Nanobody substitutions against bacterial holo-[acyl-carrier-protein] synthase

The surface that this nanobody covered on bacterial holo-[acyl-carrier-protein] synthase was mostly helical, with a stretch of strand and a loop alongside. It offered a cluster of phenylalanines among acidic and basic side chains. Nobody measured binding here: every structure and outcome that we will walk through was computed.

The target sequence was: MVRGSGIDIVEIKKLDRAVKRWGDVFLKRVYTAKELAYSRSKRHPLQHLAARFAAKEAIFKALGNSPKLNFRDIEIINDVNGRPFCRIKNRKTSIALSLSHTDHYAVASAIL

The starting nanobody was: EVQLVESGGGLVQAGGSLRLSCVASGITFGLFYMAWYRQPPGNERDWVATIRRGRTDYADSVKGRFTVSRDNAKNTLYLQMNSLEPEDTATYYCWDYFDGIWGQGTLVTVSS

In silico complex, binder last:
């Protein structure tokens, strides 16, 4: 039985503006070091950052009234086959993730 | 470093109105990812409302009665509470999704 679901879409241009305006202050408050390293290793880092942002948002929505998480408490990881999953601070809940992006938008879905 | 200070609580008769404020200090990225929670006496903190990227979402129990707004020039998040009921009695907290911090809270008491 599905206990929760969330979906989110992120406009990559808006994320780019935040990164340009606030730089590392923004990045280090939103992303873990592992997420930054992974995204920076990719040909189009901003697409990967946007997909992770969308994933964190989708997870917030799927968790409903679970109030005590910030953005860095949700870490998006890719396994050896490139499939995304998440680790959530102080939680063992398994969440099914799917991520996709175009040149302009990143989208994520999360199902509990 | 972000700090949050809630104010505007007090004693109000049922049917009345109250506006709460949450003043943030530090870099808050335009107050784009904030929430209001409340803790009724002897209970856990319950989600009230969220503002994320200009979208507002409300708990069913407060829809149509409560409104979140923000004033970025004053670095302040607001909760306008109308048609107050005794069940709205609680300590109200604001929450910052980026740093994962709470303010100290402001007490609202609604008498019948």
């Amino acid at each position: 039985m599905v206990r929760g679901s969330g979906i989110d879409i992120v406009e990559i241009k808006k994320l780019d503006r935040a990164v340009k305006r606030w730089g590392d202050v923004f990045l280090k408050r939103v992303y873990t070091a592992k997420e930054l390293a992974y995204s920076r290793s990719k040909r189009h880092p901003l697409q990967h950052l946007a997909a992770r942002f969308a994933a964190k948002e989708a997870i917030f929505k799927a968790l409903g009234n679970s109030p005590k998480l910030n953005f860095r408490d949700i870490e998006i990881i890719n396994d050896v086959n490139g499939r995304p999953f998440c680790r959530i601070k102080n939680r063992k809940t398994s969440i099914a993730l799917s991520l996709s992006h175009t040149d302009h938008y990143a989208v994520a879905s999360a199902i509990l | 470093e972000v700090q949050l200070v809630e104010s505007g609580g007090g004693l109000v008769q049922a049917g009345g109105s109250l506006r709460l404020s949450c003043v943030a200090s530090g870099i808050t990225f335009g107050l784009f990812y904030m929430a209001w929670y409340r803790q009724p006496p002897g209970n856990e903190r319950d989600w009230v409302a969220t503002i994320r990227r200009g979208r507002t979402d409300y708990a069913d129990s407060v829809k149509g009665r409560f409104t979140v707004s923000r004033d970025n020039a004053k670095n302040t998040l607001y909760l306008q509470m109308n048609s107050l009921e005794p069940e709205d009695t609680a300590t109200y907290y604001c929450w910052d999704y980026f740093d994962g911090i709470w303010g100290q809270g402001t007490l609202v008491t609604v008498s019948s």

We number each chain sequentially, without an antibody numbering scheme. At the start, the binder's CDR1 and CDR3 loops lay against the target's phenylalanines, while CDR2 reached target Asp8 and Glu57. Each variant was built on the best design so far, which we call the reference, and compared with it. Substitutions were always in the binder.

1. We begin with Ile27Gln/Tyr33Val/Trp95Leu. In CDR1, Ile27 touched target Val25 and Arg29, while Tyr33 lay against target Phe53 and Phe71 and hydrogen-bonded to Glu57. In CDR3, Trp95 met target Lys68 and Leu69. The variant's predicted grip on the target loosened greatly. No reliable pose emerged, perhaps because two large rings were lost together, and the starting design remained the reference.

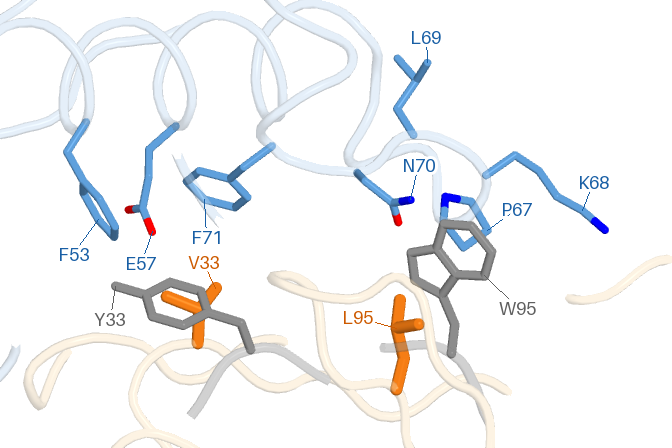
Tyr33Val/Trp95Leu is shown near target Phe53, Glu57, Lys68 and Leu69, with old side chains gray, new ones orange and target residues blue. Only one of the repeated predictions is pictured each time, with dashes for its possible hydrogen bonds; only those that persist from model to model count as bonds in the text.

2. In Arg53Lys/Tyr97Ala, the CDR2 arginine had formed salt bridges with target Asp8 and Glu57 and a hydrogen bond to the Ile9 backbone. The CDR3 tyrosine had rested on target Phe60 and Phe71. With both substitutions in place, modelled binding was far weaker than for the reference, and the binder's placement was uncertain. Lysine keeps the charge but lacks arginine's broad hydrogen-bonding group, and alanine has no ring, so either could have mattered.

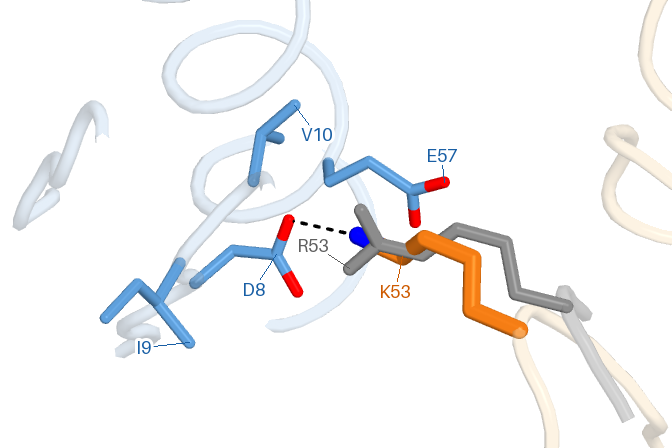
Arg53Lys is shown with target Asp8, Ile9, Val10 and Glu57.

3. Phe29Leu/Tyr33Phe/Phe98Gly changed three aromatic residues. Phe29, in CDR1, touched target Trp22, Val25, Phe26 and Arg29; Tyr33 bonded to target Glu57; and Phe98, in CDR3, met target Phe26, Val30 and Phe71. With these in place, predicted binding fell sharply. There was no dependable pose to inspect, though removing so much nonpolar surface was a plausible cause.

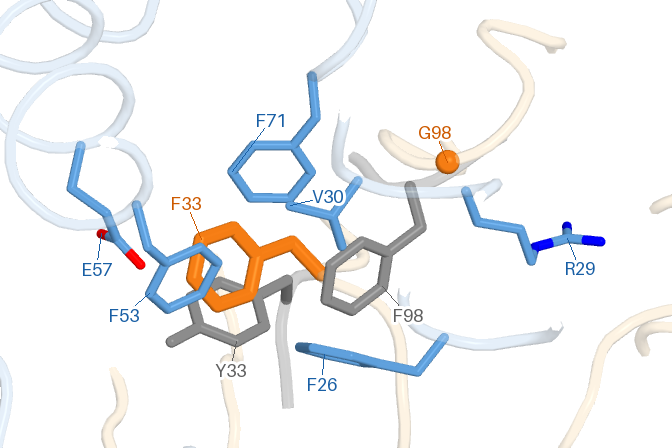
Tyr33Phe/Phe98Gly is shown with target Phe26, Val30, Glu57 and Phe71.

4. We logged Phe98Val/Asp99Leu in CDR3, where Phe98 lay against target Phe26, Val30 and Phe71, and Asp99 made a salt bridge with target Arg29. Predicted affinity improved, and this became the reference. In a shifted pose, Val98 met target Phe53 and Phe71, while Leu99 leaned on target Arg29 and made a backbone hydrogen bond to it. Binder Phe29 left target Trp22 and Val25 and reached Phe53. Better seating on the aromatic cluster may have outweighed the lost salt bridge, but neither substitution was tested alone.

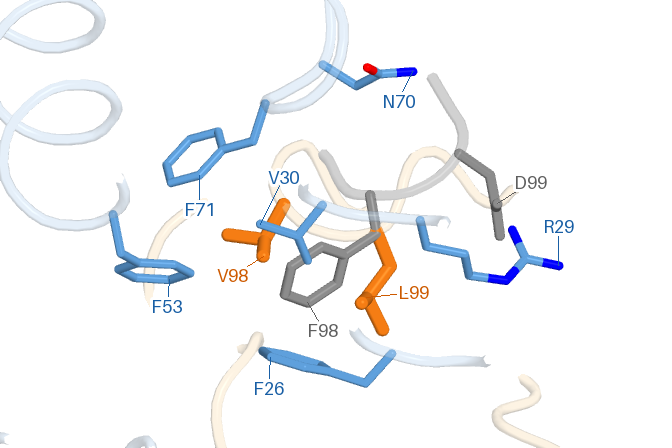
Phe98Val/Asp99Leu is shown with target Phe26, Arg29, Phe53 and Phe71.

5. Tyr97Trp/Ile101Asp also lay in CDR3. Tyr97 touched target Phe60 and shared a backbone hydrogen bond with Phe71, while Ile101 only grazed target Arg29. The computed grip loosened greatly, leaving no trustworthy pose. Tryptophan may have been too bulky, or aspartate may have unsettled the loop.

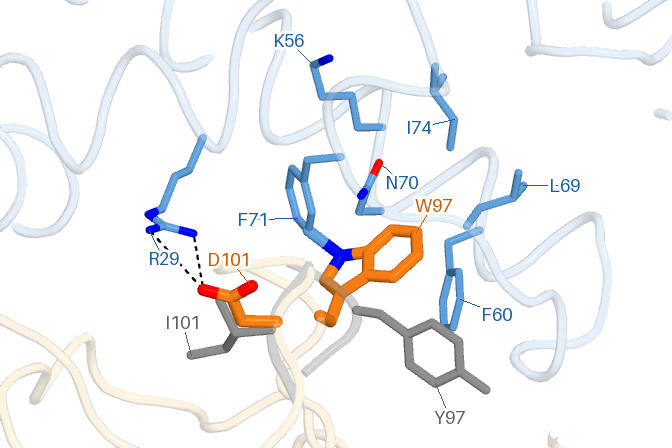
Tyr97Trp/Ile101Asp is shown with target Arg29, Phe60 and Phe71.

6. Before Tyr33Phe/Val98Gly, the tyrosine hydrogen-bonded to target Glu57 and touched Phe60 and Phe71, and the valine sat against target Phe53 and Phe71. With the pair in place, predicted binding was far weaker than for the reference. The pose was unresolved, so we can only suspect the missing hydroxyl, the lost valine packing or glycine's flexibility.

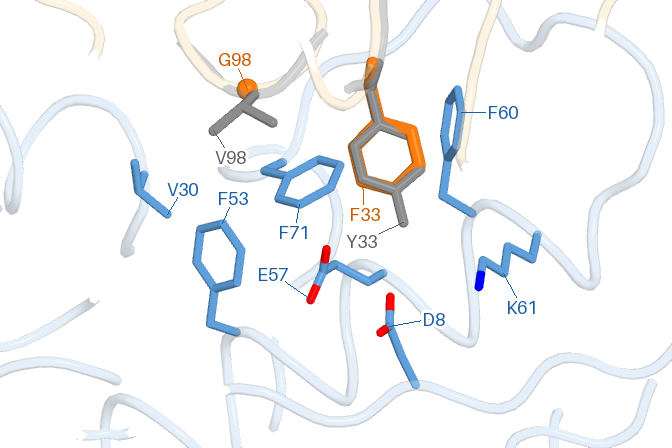
Tyr33Phe/Val98Gly is laid onto the earlier pose, beside target Phe53, Glu57 and Phe71.

7. Tyr33Arg/Leu99Ile replaced that same tyrosine, along with the leucine resting on target Arg29. With these in place, modelled binding fell steeply. Arg33 formed a salt bridge with target Glu57 and touched Phe60, but no longer reached Phe71. Ile99 kept the backbone bond to target Arg29 without the packing. New charge pairing apparently could not make up for the lost nonpolar contact.

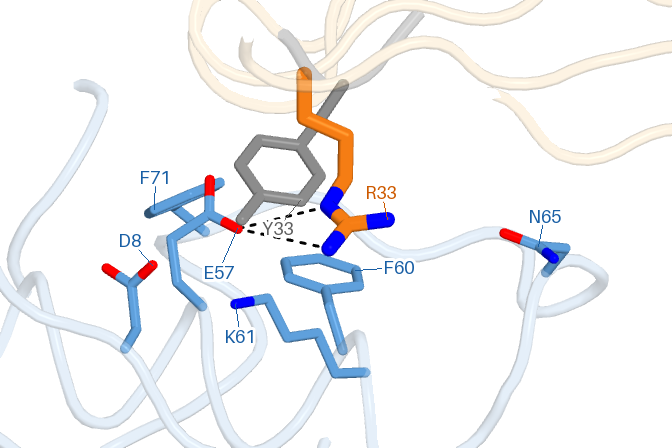
Tyr33Arg is shown with target Glu57, Phe60 and Phe71.

8. Tyr33Val/Ile101Ser exchanged the ring beside target Glu57, Phe60 and Phe71, and the isoleucine that brushed target Arg29. Predicted affinity worsened greatly, and the binder could not be placed with confidence. Valine was probably too short to stand in for tyrosine, although serine may have contributed.

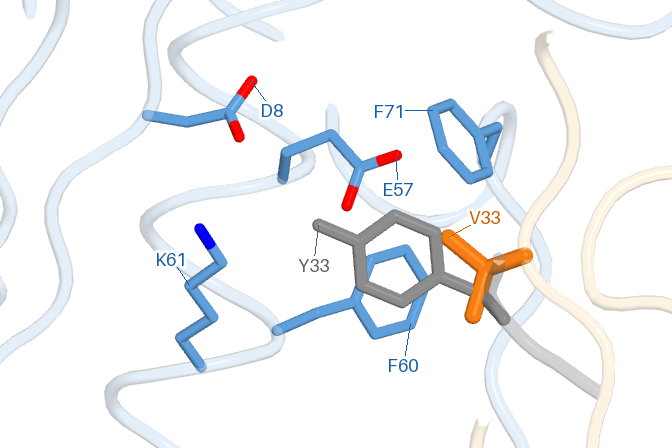
Tyr33Val is shown with target Glu57, Phe60 and Phe71.

9. Gly26Ser/Ile101Val altered a CDR1 glycine that skimmed target Trp22 and the isoleucine in light contact with target Arg29. The variant's predicted grip loosened greatly. No reliable pose emerged, and those faint contacts did not explain so large a loss.

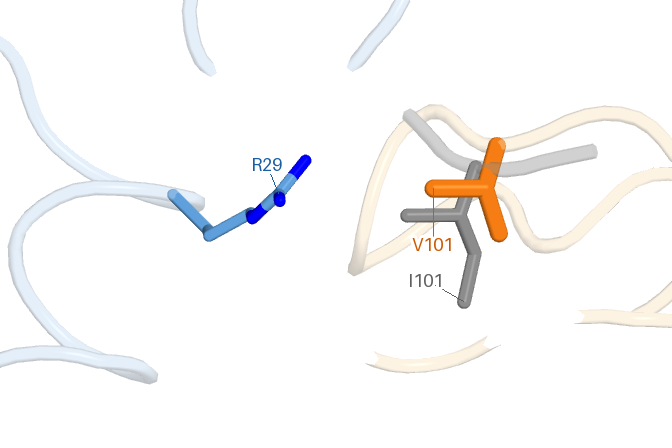
Ile101Val is shown with target Arg29.

10. In Arg52Trp/Leu99Trp, the CDR2 arginine had touched target Phe60 and hydrogen-bonded to the Gly64 backbone, and the leucine had lain on target Arg29. With both tryptophans in place, computed binding was far weaker than for the reference. Yet Trp52 met target Glu57, Phe60 and Phe71, and Trp99 met target Val25, Phe26 and Arg29. Binder Ile27 lost target Phe26, so the large rings may have disturbed their neighbours' fit.

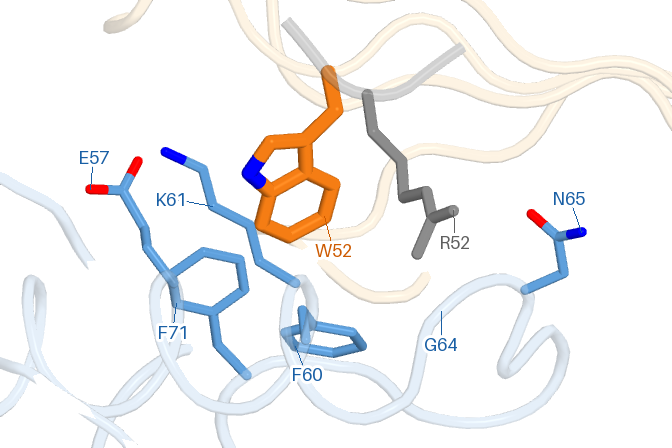
Arg52Trp is shown with target Glu57, Phe60, Gly64 and Phe71.

11. Next came Phe29Gly/Arg52Lys/Tyr97Ala. Phe29 sat among target Lys14, Leu15, Phe26 and Phe53, while Arg52 and Tyr97 both touched target Phe60. With the three in place, predicted binding fell sharply, and the pose was uncertain. Stripping rings from two loops was a likely cause, though the lysine's share could not be separated.

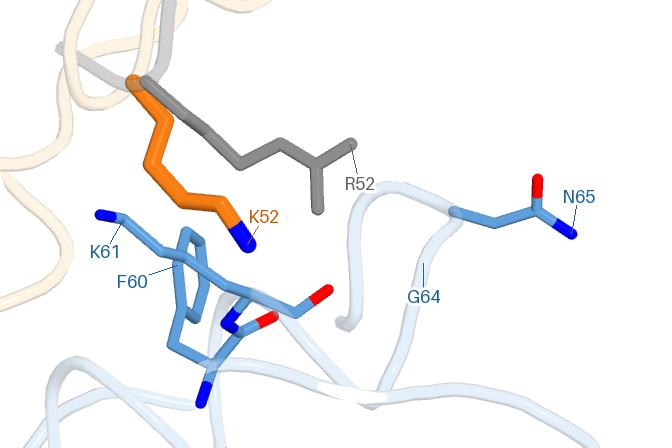
Arg52Lys is laid onto the earlier pose, beside target Phe60, Lys61 and Gly64.

12. We logged Ile27Arg/Thr50Ser/Gly100Glu. Ile27 lay against target Trp22 and Phe26, Thr50 in CDR2 had no consistent partner, and Gly100 in CDR3 grazed target Arg29 and Asn70. Predicted affinity worsened. The pose moved: Arg27 kept only target Trp22, Ser50 brushed target Pro67, and Glu100 formed a salt bridge with target Arg72. Binder Phe29 and Tyr33 lost target Phe53 and Phe60, respectively, suggesting a poorer seat on the aromatic cluster.

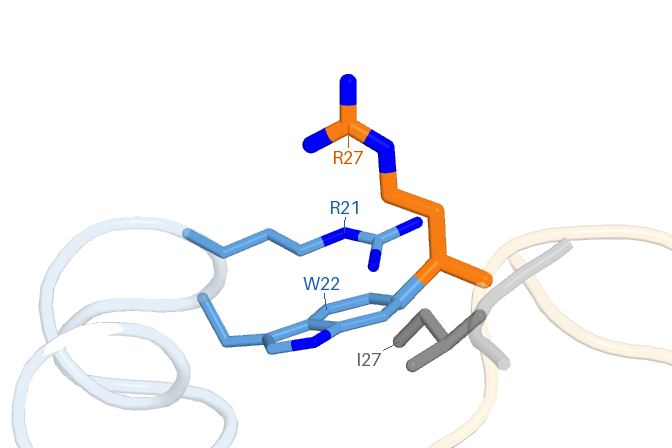
Ile27Arg is shown with target Arg21 and Trp22, the old binder laid onto the new pose.

13. Before Phe32Tyr/Leu99Phe/Gly100Asp, Phe32 in CDR1 scarcely reached target Lys14, Leu99 held target Arg29, and Gly100 skimmed target Arg29 and Asn70. The modelled grip loosened. Tyr32 found no steady partner, Asp100 hydrogen-bonded to target Asn70, and Phe99 touched target Phe26 and Arg29 without the backbone bond. Losing that bond, along with binder Tyr33's contact with target Phe60, may have outweighed the gains.

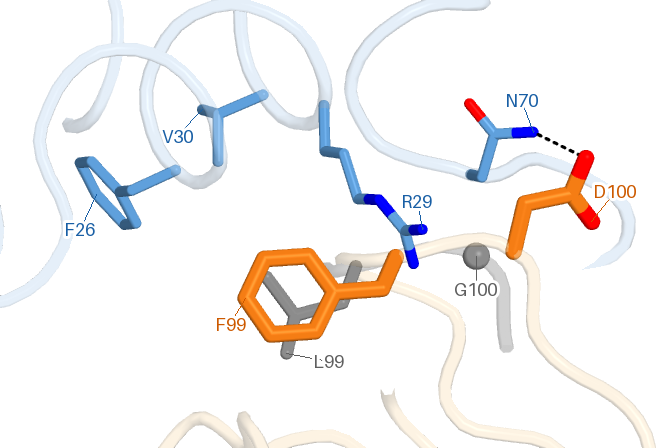
Leu99Phe/Gly100Asp is shown with target Phe26, Arg29, Val30 and Asn70.

14. Phe29Tyr/Val98Leu enlarged two residues that both touched target Phe53, with Phe29 also reaching target Phe26 and Val98 target Phe71. With these in place, predicted binding was far weaker than for the reference. No dependable pose emerged. The pair may have crowded this arrangement of the loops, but we cannot blame either alone.

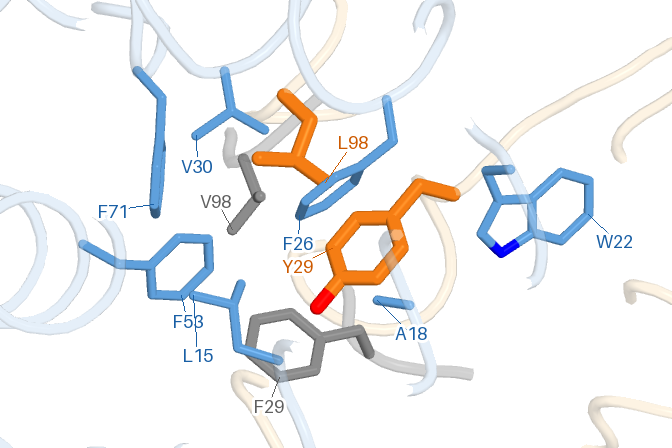
Phe29Tyr/Val98Leu is shown with target Leu15, Phe26, Phe53 and Phe71.

15. Gly26Tyr/Phe29Tyr/Leu99Pro changed the glycine near target Trp22, the ring beside target Leu15 and Phe53, and the leucine bonded through its backbone to target Arg29. With these in place, computed binding fell steeply, and the placement was unreliable. Proline restricts the backbone and has no amide hydrogen, which made it one plausible suspect.

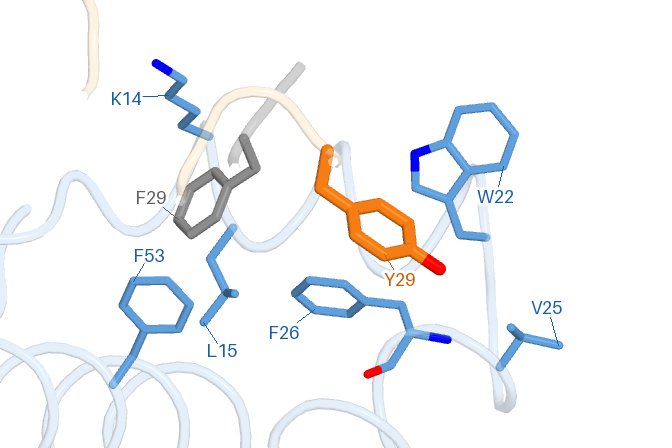
Phe29Tyr is shown with target Lys14, Leu15, Phe26 and Phe53.

16. We logged Thr50Tyr/Arg52Tyr/Val98Ile. Thr50 lacked a stable contact, Arg52 met target Phe60 and Gly64, and Val98 touched target Phe53 and Phe71. Predicted affinity worsened. Tyr50 hydrogen-bonded to target Asn65, Tyr52 leaned on target Lys61, and Ile98 kept valine's partners. The contacts offered no clear explanation.

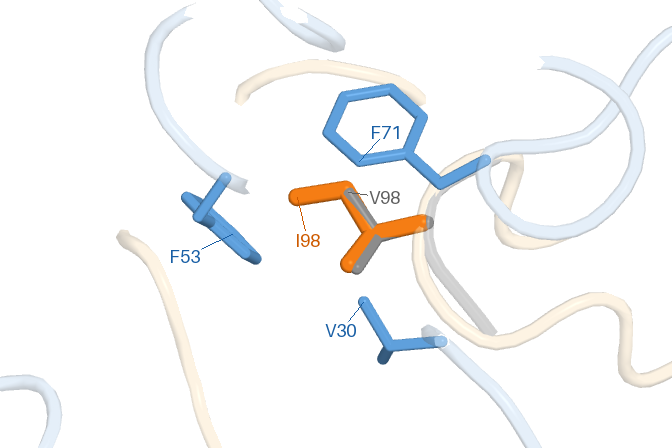
Val98Ile is shown with target Val30, Phe53 and Phe71.

17. In Gly26Leu/Phe29Tyr/Arg52His, the glycine had grazed target Trp22, the phenylalanine had met target Lys14, Leu15, Phe26 and Phe53, and the arginine had touched target Phe60 and Gly64. The predicted grip tightened greatly, and this became the reference. Leu26 settled against target Trp22, Tyr29 moved to target Arg17, Ala18 and Arg21, and His52 hydrogen-bonded to target Glu57, a bond that binder Tyr33 gave up. Binder Leu31 took over target Lys14 and Leu15. Tyrosine may have suited its more polar surroundings, but it had also appeared in two much weaker variants, so any benefit probably depended on its companions.

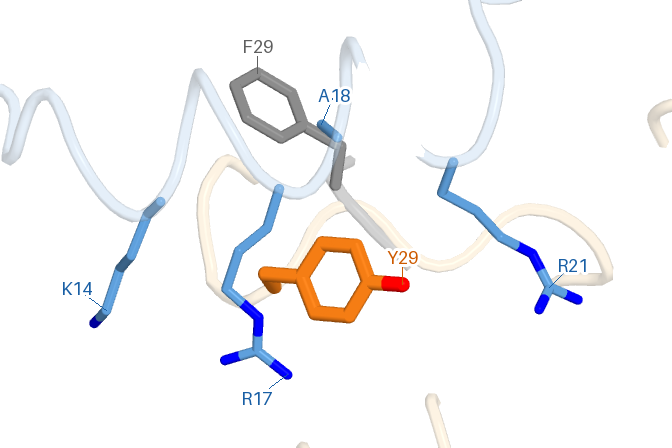
Phe29Tyr is shown with target Lys14, Arg17, Ala18 and Arg21, the old binder laid onto the new pose.

That variant was the best overall, carrying Gly26Leu/Phe29Tyr/Arg52His/Phe98Val/Asp99Leu, and it was predicted to bind far better than the start.

Its sequence was: EVQLVESGGGLVQAGGSLRLSCVASLITYGLFYMAWYRQPPGNERDWVATIHRGRTDYADSVKGRFTVSRDNAKNTLYLQMNSLEPEDTATYYCWDYVLGIWGQGTLVTVSS

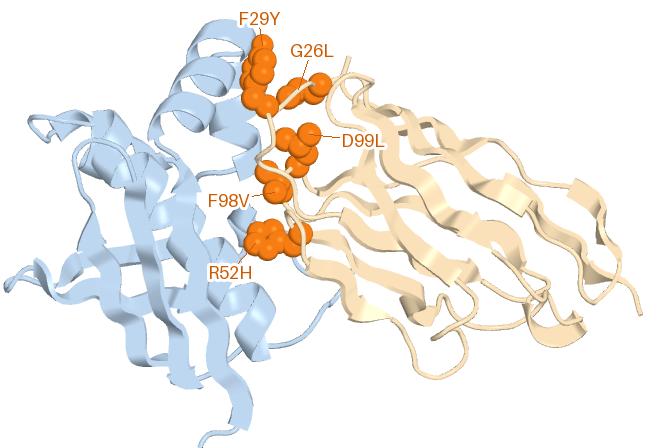
The whole final complex is shown with the target pale blue, the binder pale orange and side chains that differ from the start as orange spheres.

So what did this target want? The predictions favored covering target Phe53, Phe60 and Phe71 with binder Tyr33, Tyr97 and a compact Val98, with Leu99 lying against target Phe26 and Arg29. On the acidic side, they favored keeping binder Arg53 paired with target Asp8 and Glu57, with binder His52 hydrogen-bonding to that glutamate. Along the helix from target Lys14 to Trp22, they favored nonpolar and aromatic side chains, namely binder Leu26, Tyr29 and Leu31.

The predictions went against every variant that replaced binder Tyr33, Tyr97 or Ile101, put glycine at 29 or 98, placed tryptophan or tyrosine at 52, or exchanged Leu99. Added salt bridges did not rescue variants that lost aromatic packing. Because substitutions always came in groups, these preferences applied to combinations, and the favored combinations kept the target's phenylalanines covered while extending contact around them.